# Replacing residues in a minibinder for an Aspergillus Cyanovirin-N domain-containing protein

The target is a Cyanovirin-N domain-containing protein from Aspergillus.

Target sequence: MFSSTLFLSLIAATGTLAAPAADNIFQKRELSCQDNGGGYQPVSAAQSCVDYLNNKSGDDCAIKGENGIFCQNGDLVIAGSNISGKDSTSSSCGDVAAAAQAVIDSCTNSQQQVAGYNEARGNGDLIVSINHK

Starting binder: QPLSKKERRRIRRYIREMKEIAKNPKSEEQREDAELMIELLKLILKKEPVPEEIGKEVRRVVFEMKWAAKNGKNESDAKEDVKKAEEIVELLN

Modelled complex:
């Protein structure tokens, strides 16, 4: 039996025909912060990974298959999840870094830890996450 | 690629489960959700194309379920829900 908690999310997604293109509505829906659960990792480790990805901002950051890791620093991973339904999806590493930076900027808690996920900038087929390994 | 007998039987079981929810829903919203899932499963069973946006949103929901199972509170149903969701995503491909 499907969980009723997530079932409504599926229907909300399929019922997009009525919503007008409000300012940033798709971008706001794409970014989610962890809420007091697990997955939190030091923001300093997350920022090091973002800086690494920015240093190769013109390179391709591709996910072949469903999931992959863009950067790991200790127990922190910046990962990618391919929701396109195709064999692969790709973004520039700069666009991946931008998505991860937004998670850091929006989702860092008072203990300087962060967890969350966001769509890659300009590519809604790629979910970029900051998580534990 | 044609569906196997096992895959067809699994899809029909999910349809029956959704019909039971729609018959005695906890809310009008839950009834609508169940009926939409029935329509999706029927498209898969008939090998008709699923609209790309629906397939993508199903995969997004599966990602969110996996996140909750890994990083959320331990609910007894979370792992089983992820397994069912992964099976549905596999059938979309």
């Amino acid at each position: 039996m499907f969980s009723s908690t997530l079932f409504l999310s599926l229907i909300a997604a399929t019922g997009t025909l009525a919503a007008p293109a409000a300012d940033n509505i798709f971008q706001k829906r794409e970014l989610s912060c962890q809420d007091n659960g697990g997955g939190y990792q030091p923001v300093s480790a997350a920022q090091s990974c973002v800086d690494y990805l920015n240093n190769k901002s013109g390179d391709d950051c591709a996910i072949k298959g469903e999931n992959g890791i863009f950067c790991q620093n200790g127990d922190l991973v910046i990962a990618g999840s391919n929701i396109s339904g195709k064999d692969s999806t790709s973004s520039s590493c700069g666009d991946v870094a931008a998505a991860a930076q937004a998670v850091i900027d929006s989702c860092t808690n008072s203990q300087q830890q962060v967890a969350g996920y966001n769509e890659a900038r300009g590519n809604g087929d790629l979910i970029v996450s900051i998580n534990h390994k | 690629q044609p569906l196997s007998k096992k895959e067809r039987r699994r899809i029909r079981r999910y349809i029956r489960e959704m019909k039971e929810i729609a018959k005695n829903p906890k809310s009008e919203e839950q009834r609508e959700d169940a009926e939409l899932m029935i329509e999706l499963l029927k498209l898969i069973l008939k090998k008709e194309p699923v609209p790309e946006e629906i397939g993508k949103e199903v995969r997004r929901v599966v990602f969110e379920m996996k996140w909750a199972a890994k990083n959320g509170k331990n609910e007894s149903d979370a792992k089983e829900d992820v397994k069912k969701a992964e099976e549905i995503v596999e059938l979309l491909n």

Every structure here, and every verdict on whether a replacement helps binding, is computed rather than measured.

## Phe63Glu + Glu64Asp + Lys70Asp

What does a more acidic third helix do for the binder?

Result: Predicted binding is sharply reduced. Originally, Phe63 rests against the target's Ser81, Tyr117 and Ile127, Glu64 touches its Tyr117, and Lys70 hydrogen-bonds to its His132 backbone. The candidate cannot be reliably placed on the target, perhaps partly because a carboxylate suits Phe63's largely nonpolar site poorly.

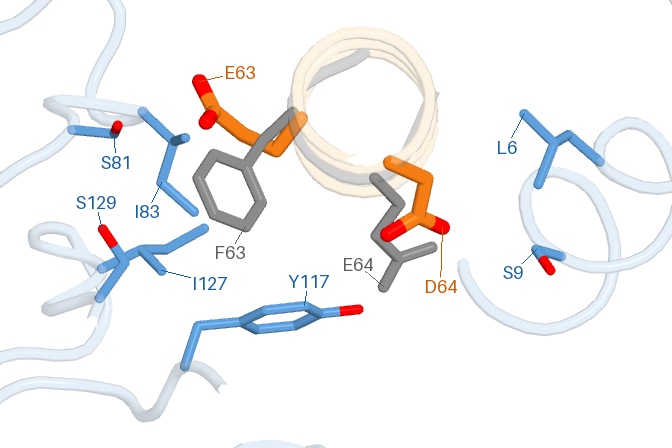
Phe63Glu + Glu64Asp overlaid on the earlier pose near target Tyr117 and Ile127, with old side chains gray, new ones orange and target residues blue. In every panel, a dashed line is a polar contact in that particular model; the text goes by what most predictions agree on, which may be fewer bonds.

## Asp33Tyr + Lys56Phe + Arg59Tyr + Phe63Val

Can aromatics replace charges in helices 2 and 3 while position 63 shrinks?

Result: The combination is predicted to be highly deleterious. Before, Asp33 touches target Leu8, Lys56 forms a salt bridge with target Asp125, and Arg59 lies along target Ile83 to Gly85. No dependable complex emerges afterward. Losing the charge pair or the ring at 63 could each contribute.

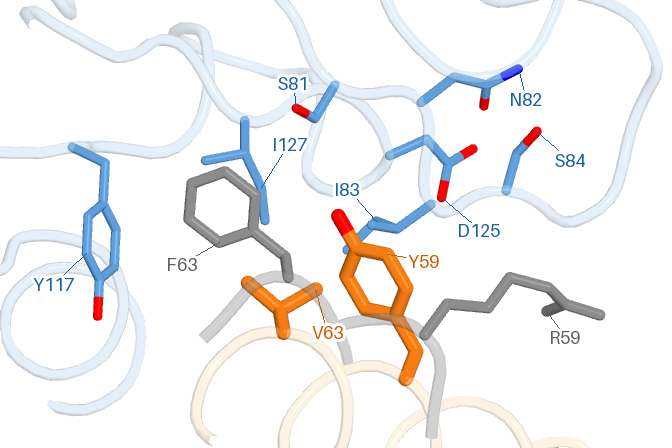
Arg59Tyr + Phe63Val overlaid on the earlier pose near target Ile83, Tyr117 and Ile127.

## Glu29Arg + Leu36Ile + Lys84Arg

How do replacements in helices 2 and 4 fare?

Result: Predicted binding is essentially unchanged. The binder docks differently: Ile36 meets target Phe26, while position 84 leaves target Met1 and Phe2. The binder's new Arg29 touches the target's like-charged Arg29. Gains and losses may cancel, and the starting design stays.

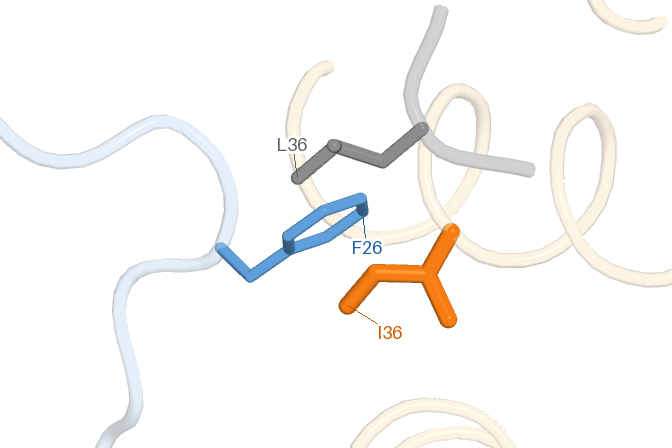
Leu36Ile beside target Phe26, with the old binder overlaid on the new pose.

## Glu75Gly

What happens when a side chain is removed from helix 4?

Result: The replacement is predicted to be neutral and is not kept. The pose shifts, but neither residue has a lasting contact with the target.

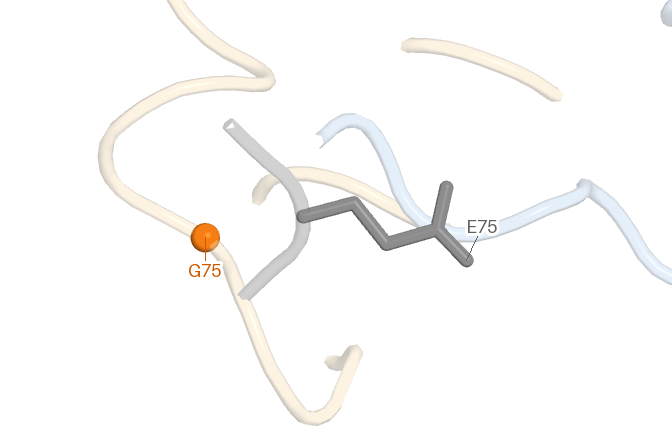
Glu75Gly, with the old binder overlaid on the new pose and no target residue close enough to draw.

## Trp67Pro

Does helix 3 accept a proline?

Result: By the model, this candidate is far less likely to bind. Trp67 covers the target's Gln34, Ala115 to Tyr117 and Asn131; with proline, the binding arrangement becomes uncertain. Proline removes that broad surface and, lacking a backbone NH, may also distort the helix.

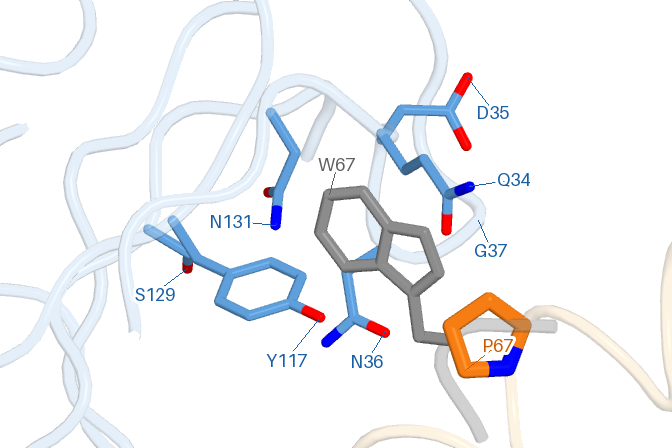
Trp67Pro near target Gln34, Tyr117 and Asn131.

## Glu57Lys + Arg60His + Phe63Leu + Asn71Gln

What about a charge reversal plus milder replacements along helix 3?

Result: Together they are predicted to impair binding severely. Glu57 has no steady partner, but Arg60 pairs with target Glu119, and Asn71 hydrogen-bonds to target Asn131 and His132. The candidate finds no convincing fit. Histidine's weaker charge, leucine's missing ring and glutamine's extra length are all possible causes.

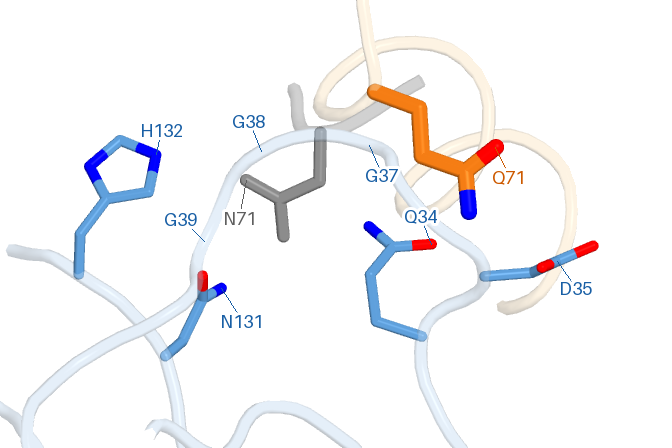
Asn71Gln overlaid on the earlier pose near target Gly38, Asn131 and His132.

## Val61Ile

Does one extra methylene in helix 3 matter?

Result: The replacement is predicted to be beneficial, making this the best design so far. Val61 touches target Ser9 and Leu10, whereas Ile61 meets target Ile11 in a shifted pose. The binder's Ile21 also reaches target Phe7, and its Glu29 and Asp33 form salt bridges with target Arg29. The gain may owe as much to repositioning as to the larger hydrophobic group.

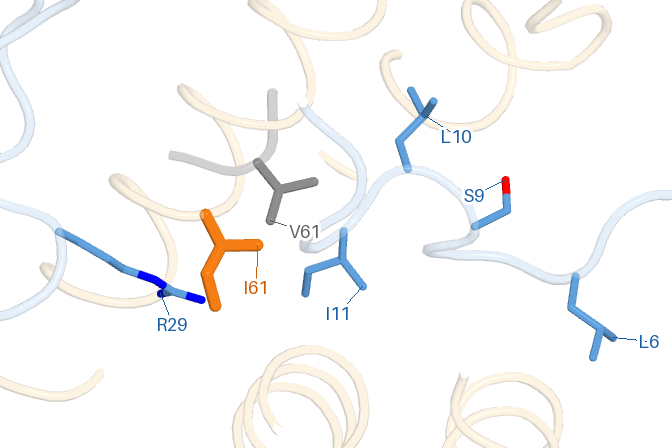
Val61Ile near target Ser9, Leu10 and Ile11.

## Trp67Phe + Glu87Lys + Leu91Lys

How does a smaller ring combine with new lysines in helix 4?

Result: Predicted binding is improved, and all three replacements carry forward. In a different pose, Phe67 keeps tryptophan's contacts with target Gly116, Tyr117 and Asn131, loses Gln34 and Ala115, and adds Ser129. Position 91, previously unengaged, reaches target Ile25, presumably through lysine's hydrocarbon stem. Position 87 remains without a steady partner. The credit cannot be divided among them.

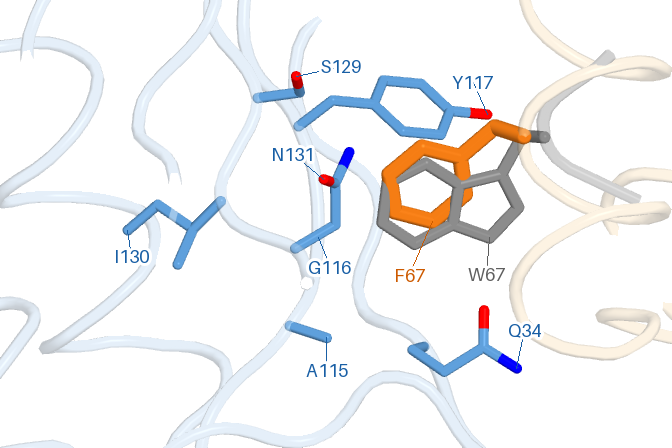
Trp67Phe near target Gly116, Tyr117, Ser129 and Asn131.

## Glu64Tyr

Does another aromatic suit helix 3?

Result: This is predicted to weaken binding greatly. In the best design so far, Glu64 forms a salt bridge with target Arg29 and touches target Tyr117. Tyr64 keeps the Tyr117 contact but hydrogen-bonds to the Arg29 backbone instead, and the binder reorients. The lost charge pair may matter in this particular setting.

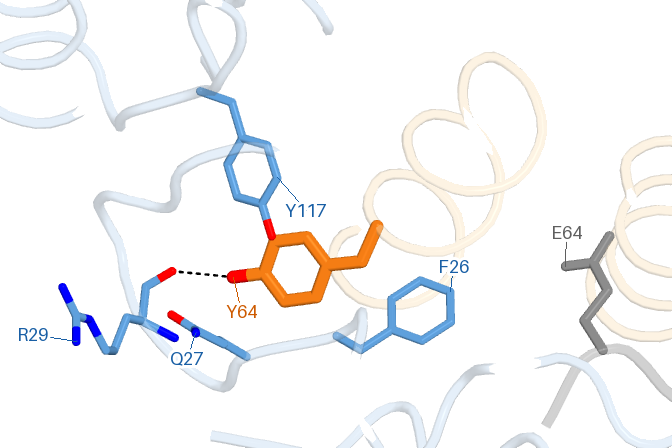
Glu64Tyr near target Arg29 and Tyr117, with the old binder overlaid on the new pose.

## Arg59Ala + Phe63Met + Lys84Met

What follows from nonpolar replacements in helices 3 and 4?

Result: The candidate is less likely to bind, by the model. Ala59 still touches target Ile83 but cannot make arginine's hydrogen bonds to the Ile83 and Ser84 backbone. Met63 retains target Tyr117 and Ile127 but loses Ser81. Met84 trades a hydrogen bond to target Gln27 for contact with Ile25 and Phe26. The new nonpolar contacts apparently fail to compensate.

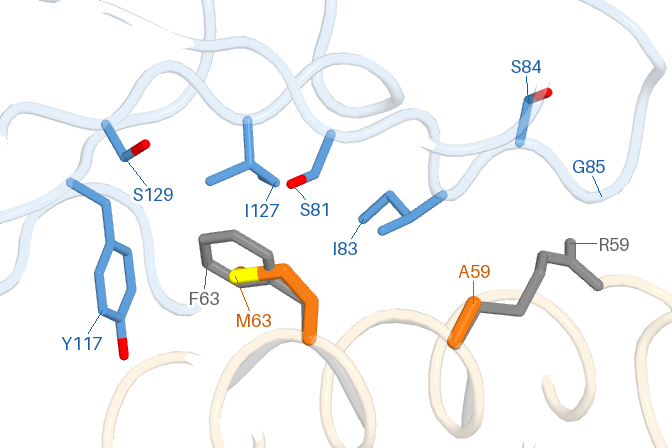
Phe63Met + Arg59Ala near target Ser81, Ile83, Tyr117 and Ile127.

## Ile54Val + Gly55Arg + Glu64Tyr + Lys73Tyr

How does Tyr64 fare alongside replacements in helix 3 and the following loop?

Result: The set is predicted to strengthen binding and becomes the best design so far. Tyr64 now lies against target Arg29 and Tyr117. Val54 gains contact with target Phe26, while Arg55 has no steady partner. Where Lys73 only grazes the target, Tyr73 rests on its Asn36 and forms backbone-to-backbone hydrogen bonds with Asp35 and Asn36. The binder's Asn74 also bonds to target Asp35.

Since Glu64Tyr alone is strongly deleterious in the model, its companions probably accommodate it or outweigh its cost.

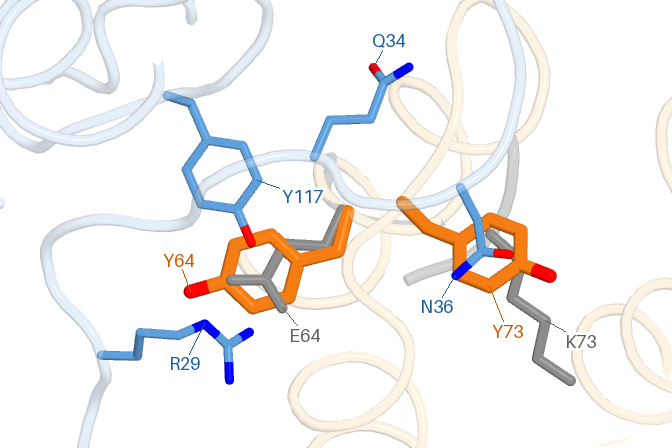
Lys73Tyr + Glu64Tyr near target Arg29, Asn36 and Tyr117.

## Arg10His + Lys56Met + Asn71Lys

What happens when positive charge moves from positions 10 and 56 to 71?

Result: Predicted binding drops steeply. Beforehand, Arg10 pairs with target Glu66, Lys56 pairs with target Asp125, and Asn71 nestles by target Gly38, Asn131 and His132. The candidate has no trustworthy docked position. Both salt bridges are probably lost, and lysine may be too long for asparagine's niche.

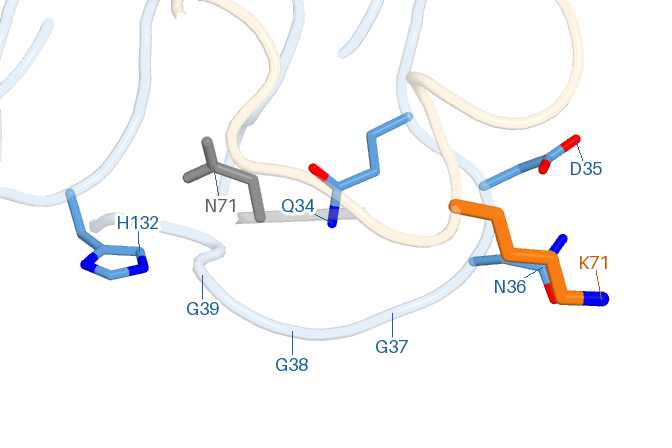
Asn71Lys overlaid on the earlier pose near target Gly38 and His132.

## Glu57Phe + Arg60Trp + Phe63Val

Can the aromatic bulk sit earlier in helix 3?

Result: The rearrangement is predicted to be strongly deleterious. Phe57 touches target Phe26, as glutamate does. Trp60 spreads across target Lys28, Arg29, Ile83 and Ile127 but gives up the Glu119 salt bridge. Val63 reaches only target Ser81, losing Tyr117 and Ile127. Bulk at 60 seems a poor substitute for the charge pair and the ring at 63.

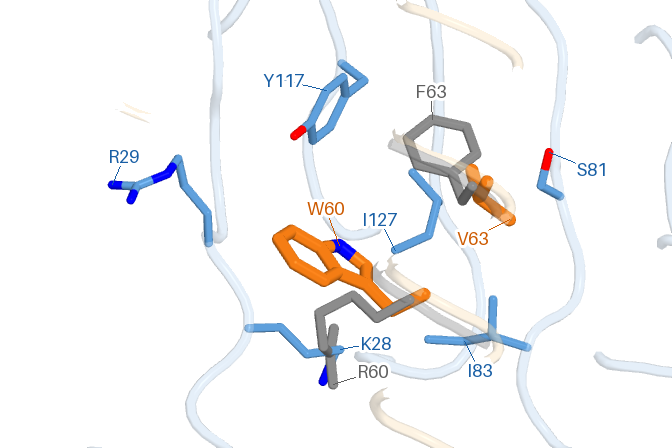
Arg60Trp + Phe63Val near target Arg29, Ile83, Tyr117 and Ile127, with the old binder overlaid on the new pose.

## Arg13Tyr + Glu53Tyr + Arg59Thr + Phe67Glu

How do new tyrosines combine with smaller polar residues in helix 3?

Result: By the model, binding becomes much less likely. In the best design so far, Arg13 pairs with target Glu66 and Glu53 touches target Phe26. The candidate's placement is unresolved. Threonine probably cannot reach arginine's backbone partners, and Glu67 puts a charge where a ring covers target Gly116 and Tyr117.

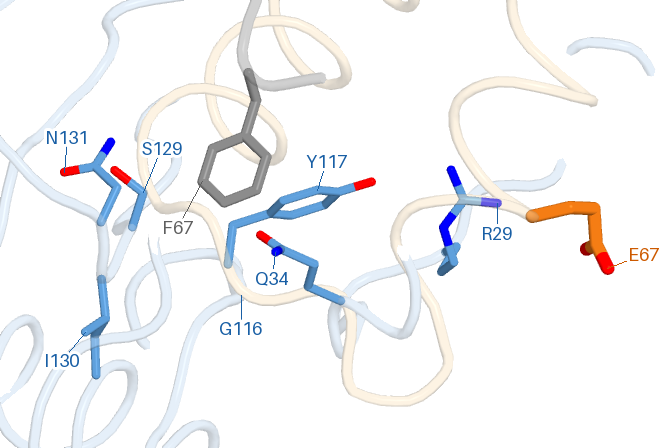
Phe67Glu overlaid on the earlier pose near target Gly116, Tyr117 and Asn131.

## Glu57Asp + Lys70Arg + Lys87Gly

What do two charge-preserving replacements and a glycine do?

Result: Predicted binding is reduced. Arg70 extends lysine's hydrogen bonding from target His132 to Lys133. However, the shorter Asp57 loses target Phe26, as do the binder's Glu53 and Val54, and Gly87 loses the contact that Lys87 now makes with target Ile25. Uncovering this hydrophobic pair may outweigh the added hydrogen bonding.

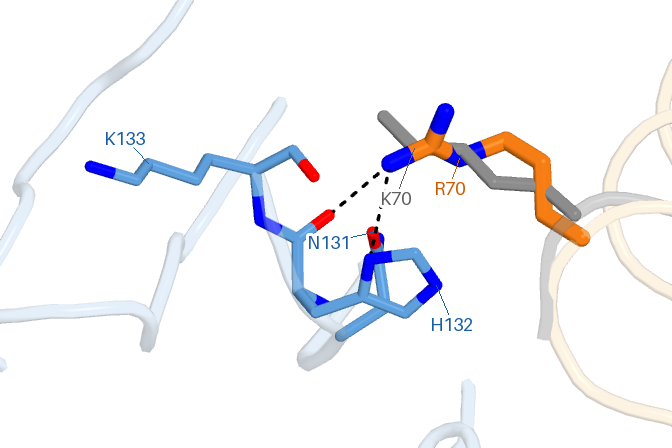
Lys70Arg near target Asn131, His132 and Lys133.

## Arg10Asp

What does reversing a charge in helix 1 do?

Result: This single replacement is predicted to impair binding greatly. Arg10 pairs with target Glu66 and hydrogen-bonds to the target's Gly85 backbone; Asp10 holds neither. The binder's Arg13 and Tyr14 also lose their bonds to Glu66, while its Lys6 switches there from target Asp87. A short acid is probably repelled by this acidic patch.

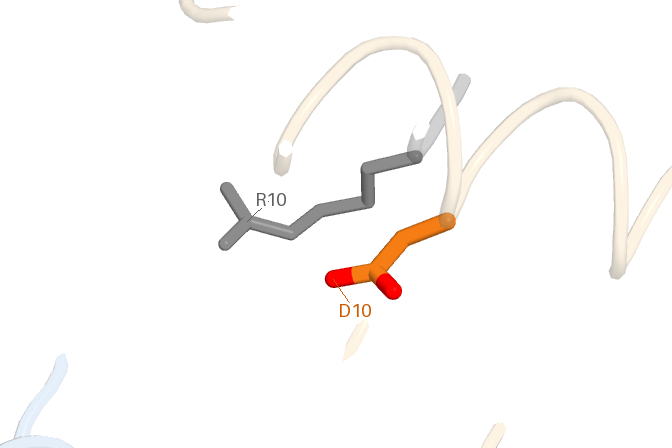
Arg10Asp, with the old binder overlaid on the new pose and no target residue close enough to draw.

## Lys6Tyr + Tyr14Trp + Arg59Asn + Lys84Glu

How does the binder respond to more aromatic bulk and less positive charge?

Result: Predicted binding is much weaker. The pose shifts, and Tyr6 only brushes the target where lysine pairs with its Asp87. Trp14 preserves the hydrogen bond to target Glu66. Asn59 still bonds to target Ile83 but loses Ser84 and Gly85, and Glu84 lets go of target Ile25 and Gln27. These losses plausibly add up.

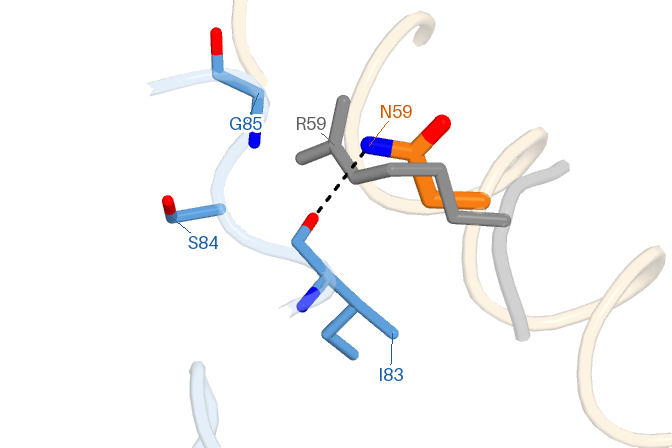
Arg59Asn near target Ile83, Ser84 and Gly85, with the old binder overlaid on the new pose.

## What this target wants from a binder

The best design overall carries Ile54Val + Gly55Arg + Val61Ile + Glu64Tyr + Trp67Phe + Lys73Tyr + Glu87Lys + Leu91Lys. It is predicted to bind far better than the start, with a confidently modelled interface.

Final binder: QPLSKKERRRIRRYIREMKEIAKNPKSEEQREDAELMIELLKLILKKEPVPEEVRKEVRRIVFYMKFAAKNGYNESDAKEDVKKAEKIVEKLN

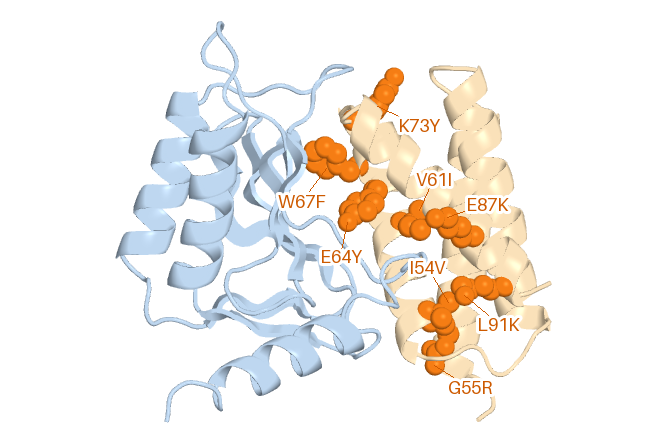
The final complex, with the target pale blue, the binder pale orange and side chains that differ from the start as orange spheres.

The predictions favor aromatic rings at binder positions 63 and 67, on the target's strands around Tyr117. Every candidate lacking Phe63 fares worse, though none changes it alone.

They also favor long, positive side chains facing the target's acidic loops: Lys6 with Asp87, Arg10 and Arg13 with Glu66, Lys56 with Asp125, and Arg60 with the strand residue Glu119. Only Arg10 is tested in isolation. Arg59 adds hydrogen bonds to the target's Ile83 and Ser84 backbone.

Around the end of helix 3, the favored design keeps Lys70 and a compact Asn71 by target His132, with Tyr73 and Asn74 against target Asp35 and Asn36. Binder Asp77, Glu80 and Asp81 pair with target Arg29. Side chains with enough hydrocarbon reach cover target Phe26 (from 53, 54 and 57) and Ile25 (from 84, 87, 88 and 91).

The predictions argue against proline at 67, acids at 10, 63 or 67, shortening Arg59, and giving up salt bridges for bulk. Tyr64 is favored only in company, so a replacement needs judging in the design that will carry it.